Fitting a minibinder to a DUF302 protein

How does a small helical protein grip a surface that is partly oily and partly charged? Our target, a DUF302 domain-containing protein from Actinomycetes, offers a patch of tryptophan, leucine and alanine, with glutamates, lysines and arginines nearby. A binder has to cover the nonpolar atoms while leaving the charges either a partner or access to water.

The target sequence is: MFYREQHEMTRIDIFTGVPFDQFVTALEKAAPPVDRAVFAKIAESGGDWNDVLAAAAENAPNELMVYGKIDATELFSVAGHHTRAIEYLIGNHVIAETMFRHDPKALLYAPLRMLVHSDGDGNAVFTMDQPGPAFDSLGIDEVSKVGEGLDRKVVNLLRVAGVEVEEAFA

Our 75-residue starting binder is: MSFLEEYIEDKVEEARDDFKLLFPDLATEENEKIVEERMRKFLREAYEEEGQISVPAVAIYREFQKIVEELKEAQ

The predicted pose of the binder on its target:
Amino acid sequence: MFYREQHEMTRIDIFTGVPFDQFVTALEKAAPPVDRAVFAKIAESGGDWNDVLAAAAENAPNELMVYGKIDATELFSVAGHHTRAIEYLIGNHVIAETMFRHDPKALLYAPLRMLVHSDGDGNAVFTMDQPGPAFDSLGIDEVSKVGEGLDRKVVNLLRVAGVEVEEAFA
Amino acid sequence: MSFLEEYIEDKVEEARDDFKLLFPDLATEENEKIVEERMRKFLREAYEEEGQISVPAVAIYREFQKIVEELKEAQ
Repeated sequence: MFYREQHEMTRIDIFTGVPFDQFVTALEKAAPPVDRAVFAKIAESGGDWNDVLAAAAENAPNELMVYGKIDATELFSVAGHHTRAIEYLIGNHVIAETMFRHDPKALLYAPLRMLVHSDGDGNAVFTMDQPGPAFDSLGIDEVSKVGEGLDRKVVNLLRVAGVEVEEAFA
Repeated sequence: MSFLEEYIEDKVEEARDDFKLLFPDLATEENEKIVEERMRKFLREAYEEEGQISVPAVAIYREFQKIVEELKEAQ
């Protein structure tokens, strides 16, 4: 037995005008890598969810951290491409749990998938599927509300990284 | 509501929901209101009065824990 559901997505492209390396550095400073050992130790040692809240607050000053990073630049240069491209998974266990408690399918869209690639002038372009519409597709009001909040958290993250784009997520 | 007002209300609501989850024995309607009001005041002071670009998540977490400790003592 299976189910199929089509839903709309909003893809946002932000032409930052910032040199690629400068933007990547700022983004990764604003959203540090997740410290997996800290979270694993909480689960292993019988910690509670308050320990997870504290650990997330320590790891992610702007509420979001990098769970995964794939830099396609070097391998695609073998195919003759000069475009730089980094794929990210950026999120937060605490935020994800607030949706997971309602529907485990939220984890298809959390952590958030983001792309940073270079344009013809060597500047960063930030691309992602907008969180609000993605989480709206699950049809659960509580999940949709978290998704709208994630739009604002991404705007805040980009602002800390030096890119003002509030209207892009309107 | 402005972007900043909505962003602050997100955090206020998150704090209330965390309070209900972690401290169900303290989570009366009255105490939930206290968490909301104090967290809102804290965030408005930081963003609007001090003009901070962002408030570090640890500062928010520490304020949340302070509120919870005071409610425990008042019980």

All structures here are computer models, and every effect on binding is predicted from them rather than measured. Each design is compared with the parent sequence, meaning the best one so far, and edits always refer to the binder.

We begin with Y7G, L22Q and V58T, which the calculation strongly disfavors. In the parent's first helix, Y7 hydrogen-bonds to target E63 and N156 and lies against R152 and K153, while binder L22 covers target W49, N50 and L53. V58, in the binder's third helix, rests on target A57 and E58. The edited binder cannot be placed reliably, so lost packing is only a plausible explanation.

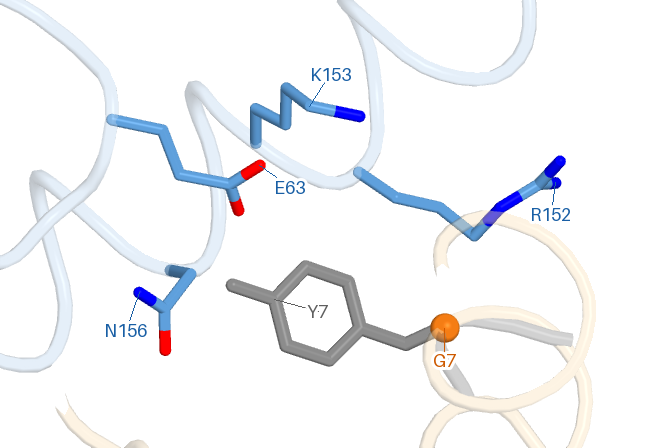
Y7G is shown with the old side chain in gray, the new residue in orange, and target E63, R152, K153 and N156 in blue. In every panel, a dashed line is a polar contact in that particular model; the discussion ignores those that don't recur across predictions.

Now take F3L with E13M, both in the first helix. This design is also strongly disfavored. Leucine keeps the phenylalanine's contacts with target R152 and E166 but misses V155, and methionine gives up a salt bridge to target K145. Farther away, binder Q65 loses its hydrogen bond to target N50. Any of these losses could contribute.

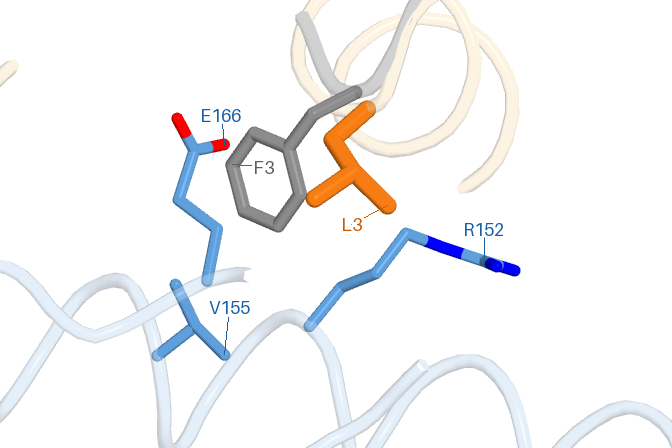
F3L is shown beside target R152, V155 and E166.

Pairing F3M with D18Q leaves the calculation essentially indifferent, so the parent stays. Long, flexible methionine reaches target R152, V155 and E166 as the ring did, and glutamine rests on target L53 as aspartate did. Binder D17 gains a salt bridge to target R101, with no evident net benefit.

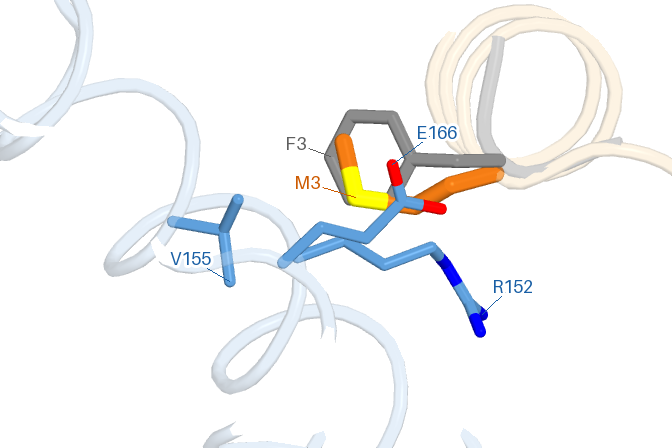
F3M appears with target R152, V155 and E166.

In the third helix, we try V58N and Q65M. The calculation favors this design. Asparagine stays against target A57, adds a backbone hydrogen bond to it, and hydrogen-bonds to target E58, where valine offered only packing. Methionine gives up the hydrogen bond to target N50 and merely grazes it. The new bonds may outweigh that loss, though neither edit is tested alone. Both enter the parent sequence.

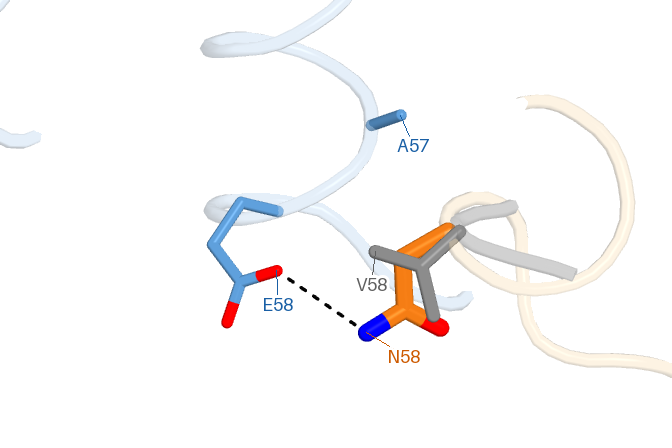
V58N is drawn next to target A57 and E58.

Next come Y7N and Y61L, a strongly disfavored pair. Asparagine loses the hydrogen bonds of Y7 and hardly reaches target R152. Leucine 61 still covers target A54 and A57, but loses L53 and the hydrogen bond to N50. Binder D18, L22 and N58 shed contacts too, suggesting that the large rings help seat the wider interface.

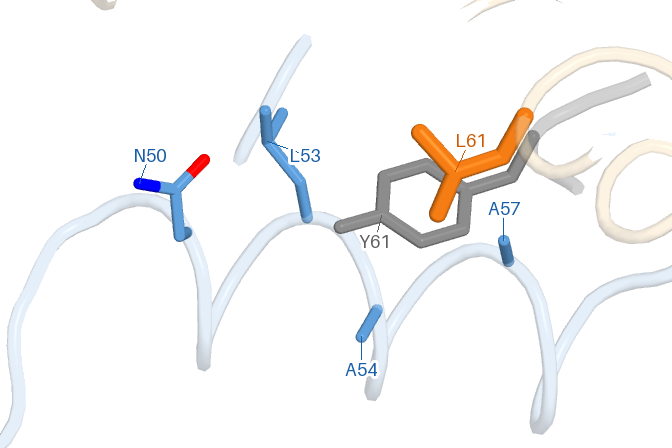
Y61L is shown with target N50, L53, A54 and A57.

What about Y7F with K11D? The calculation strongly disfavors it. Phenylalanine preserves the ring's packing but makes neither hydrogen bond to target E63 or N156. One helical turn along, the lysine that paired with target E63 becomes an acid facing an acid. Leaving that glutamate with a repelling neighbor in place of its partners is probably costly.

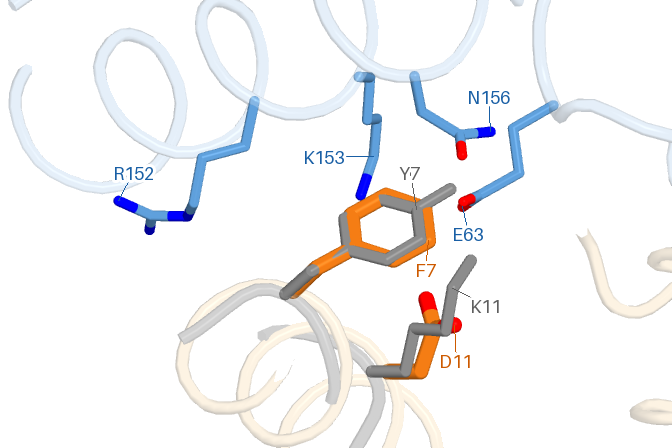
Y7F and K11D appear among target E63, R152, K153 and N156.

With E13N and N58S, the design is neither favored nor disfavored, and the parent stands. The salt bridge to target K145 disappears. Serine keeps the backbone hydrogen bond to target A57 but loses the packing there and the bond to E58. Those side-chain contacts appear dispensable here.

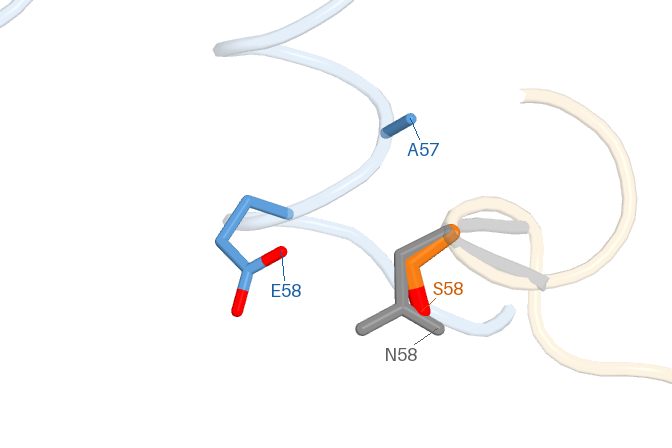
N58S is shown beside target A57 and E58.

E13Q together with Y61F is disfavored. Again the bridge to target K145 goes, and phenylalanine covers target L53, A54 and A57 without bonding to N50. Since the previous design tolerates losing the bridge, suspicion falls on the missing tyrosine hydroxyl.

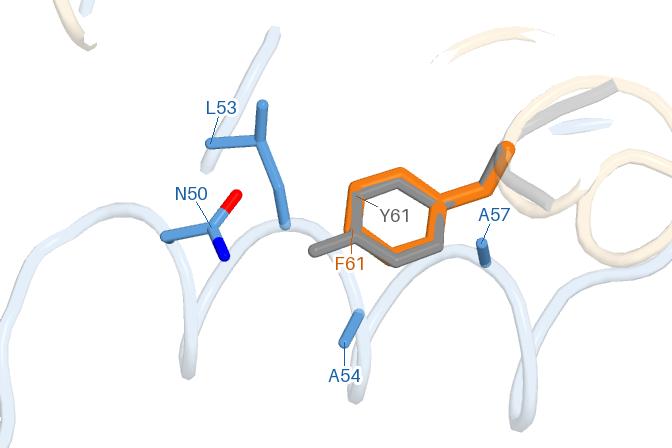
Y61F is drawn with target N50, L53, A54 and A57.

We return to F3L, now with E6R, and the calculation disfavors the combination. Leucine retains target V155 this time but misses R159, which the ring reaches in the current parent. Arginine 6 still lies against target R152, but a salt bridge has become a meeting of positive charges, a likely penalty.

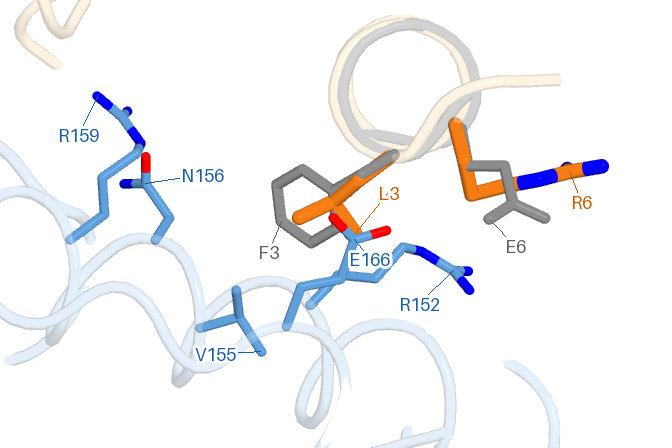
F3L and E6R appear with target R152, V155, N156, R159 and E166.

Combining F3I with Q52F is likewise disfavored. Isoleucine holds target R152 and E166 but loses V155 and R159, perhaps because its branched shape has less reach. In the binder's loop, residue 52 exchanges a backbone hydrogen bond to target R159 for packing against it.

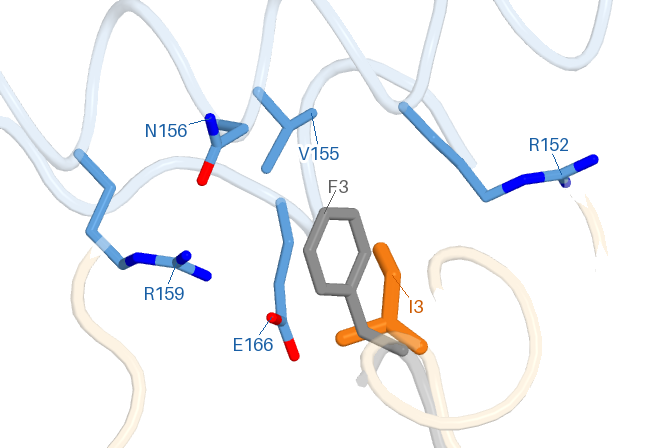
F3I is shown near target R152, V155, N156, R159 and E166.

E14D and N58L come out about level with the parent and are not kept. The shorter acid in the first helix loses its salt bridge to target K153 while remaining near E63. Leucine replaces hydrogen bonding with packing across target A57 and E58, and binder Y61 gains packing on target N50. Binder R16 also approaches the like-charged target K145. Gains and losses may cancel.

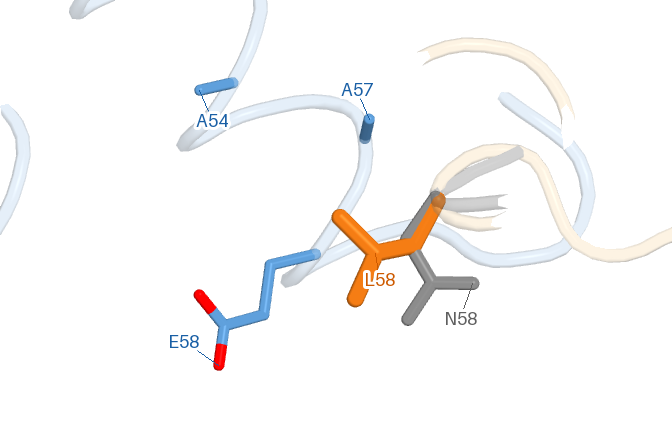
N58L is drawn beside target A54, A57 and E58.

Consider E6D, E14P and V55T, which together are disfavored. Aspartate touches target R152 without the former salt bridge. Proline removes both the attraction to target K153 and the repulsion from E63, and may distort the helix because it lacks a backbone amide hydrogen. Binder loop residue 55 only brushes target P61 either way, while binder K11 now sits near the positive target K153.

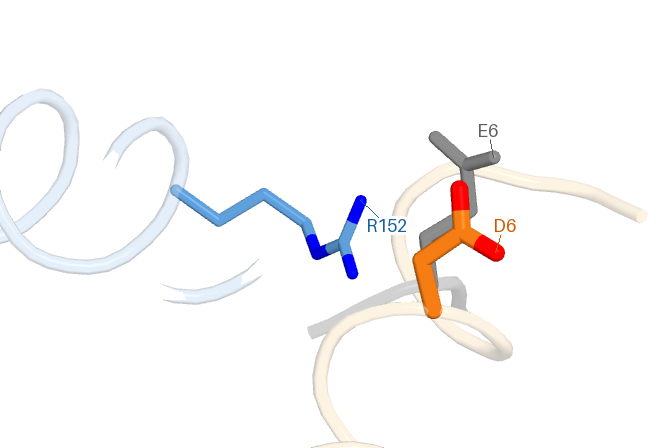
E6D is shown with target R152.

For E6I with D10Q, the calculation has no real preference, and we keep the parent. Both salt bridges to target R152 vanish, but isoleucine still leans on it, while glutamine hydrogen-bonds to it and to the backbone of target G149. Elsewhere, binder Y7 loses its bond to target E63, and binder K11 nears target K153. Apparently the arginine can accept neutral partners.

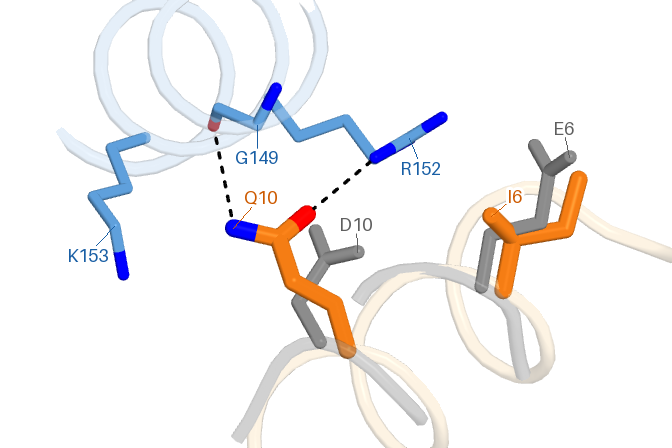
D10Q and E6I appear with target G149, R152 and K153.

Now we make L21F in the first helix and S54P in the loop. This design is favored, and both edits carry forward. Each turns a glancing contact into real packing: phenylalanine against target W49 and R101, proline against target N62, N156 and V160. An aromatic face suits tryptophan and arginine, and proline may steady the loop. The gain comes even though binder Y7 loses its contacts with target E63, R152 and K153.

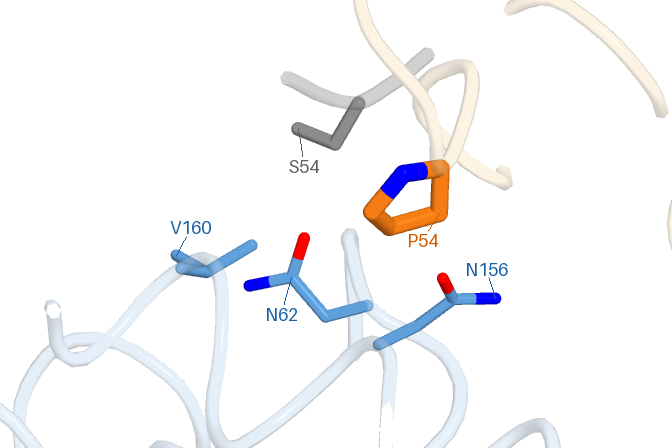
S54P is drawn with target N62, N156 and V160.

Adding E6L, E13D and F64W is favored by the calculation, giving us a new parent sequence. Leucine lies against target R152 without the old salt bridge. Aspartate keeps the bridge to target K145 and adds packing. In the third helix, tryptophan reaches target L53, where phenylalanine had no consistent contact. Extra nonpolar coverage is a reasonable explanation, though we cannot divide the credit.

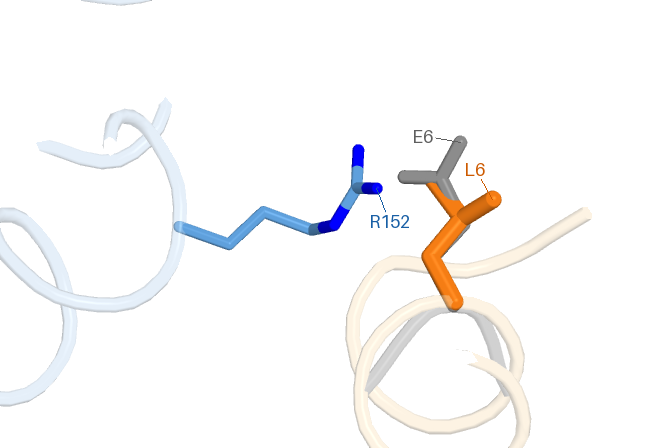
E6L is shown beside target R152.

Then we try R16K with A57D, and the design is strongly disfavored. Lysine 16 leaves the like-charged target K145, and binder K11 gains packing on target E63. In the third helix, aspartate keeps the alanine's contacts with target A57 and P61, including the backbone hydrogen bond to P61, but brings a negative charge close to E63. That repulsion is the likeliest cause.

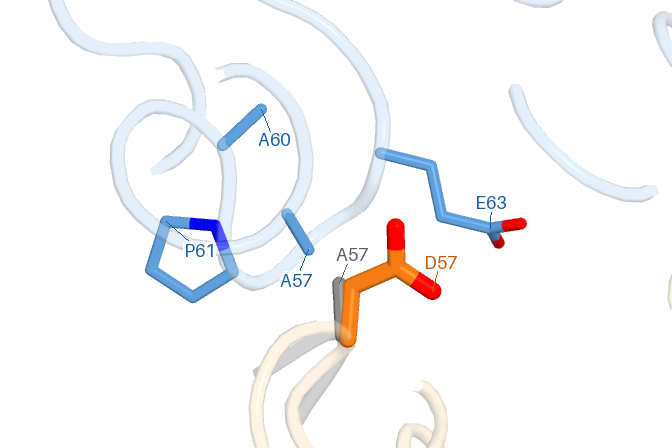
Binder edit A57D appears with target A57, A60, P61 and E63.

The best design therefore carries E6L, E13D, L21F, S54P, V58N, F64W and Q65M. It is strongly favored over the start, and its interface is predicted with confidence.

Its sequence is: MSFLELYIEDKVDEARDDFKFLFPDLATEENEKIVEERMRKFLREAYEEEGQIPVPANAIYREWMKIVEELKEAQ

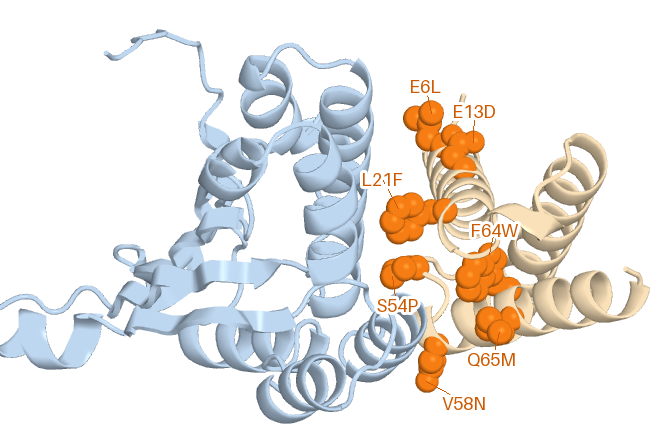
The whole final complex shows the target in pale blue and the binder in pale orange, with side chains that differ from the start as orange spheres.

So what does this target want? Remembering that the edits came in groups, the predictions favor large nonpolar side chains over target W49 and L53, supplied by binder F21, L22, Y61 and W64, with the Y61 hydroxyl available to target N50. They favor proline at binder position 54 and phenylalanine or methionine at 3. Target R152 accepts a nonpolar neighbor at binder position 6 alongside a polar partner at 10, while binder positions 13 and 58 tolerate some variety.

Near target E63, the predictions favor keeping binder K11 and a small, neutral residue at binder position 57, and avoiding acids at either. They also argue against leucine or isoleucine at 3, arginine at 6 and proline at 14. Every design replacing binder Y7 is strongly disfavored, so keeping it is the cautious reading, although it is no longer among the main contacts in the final model.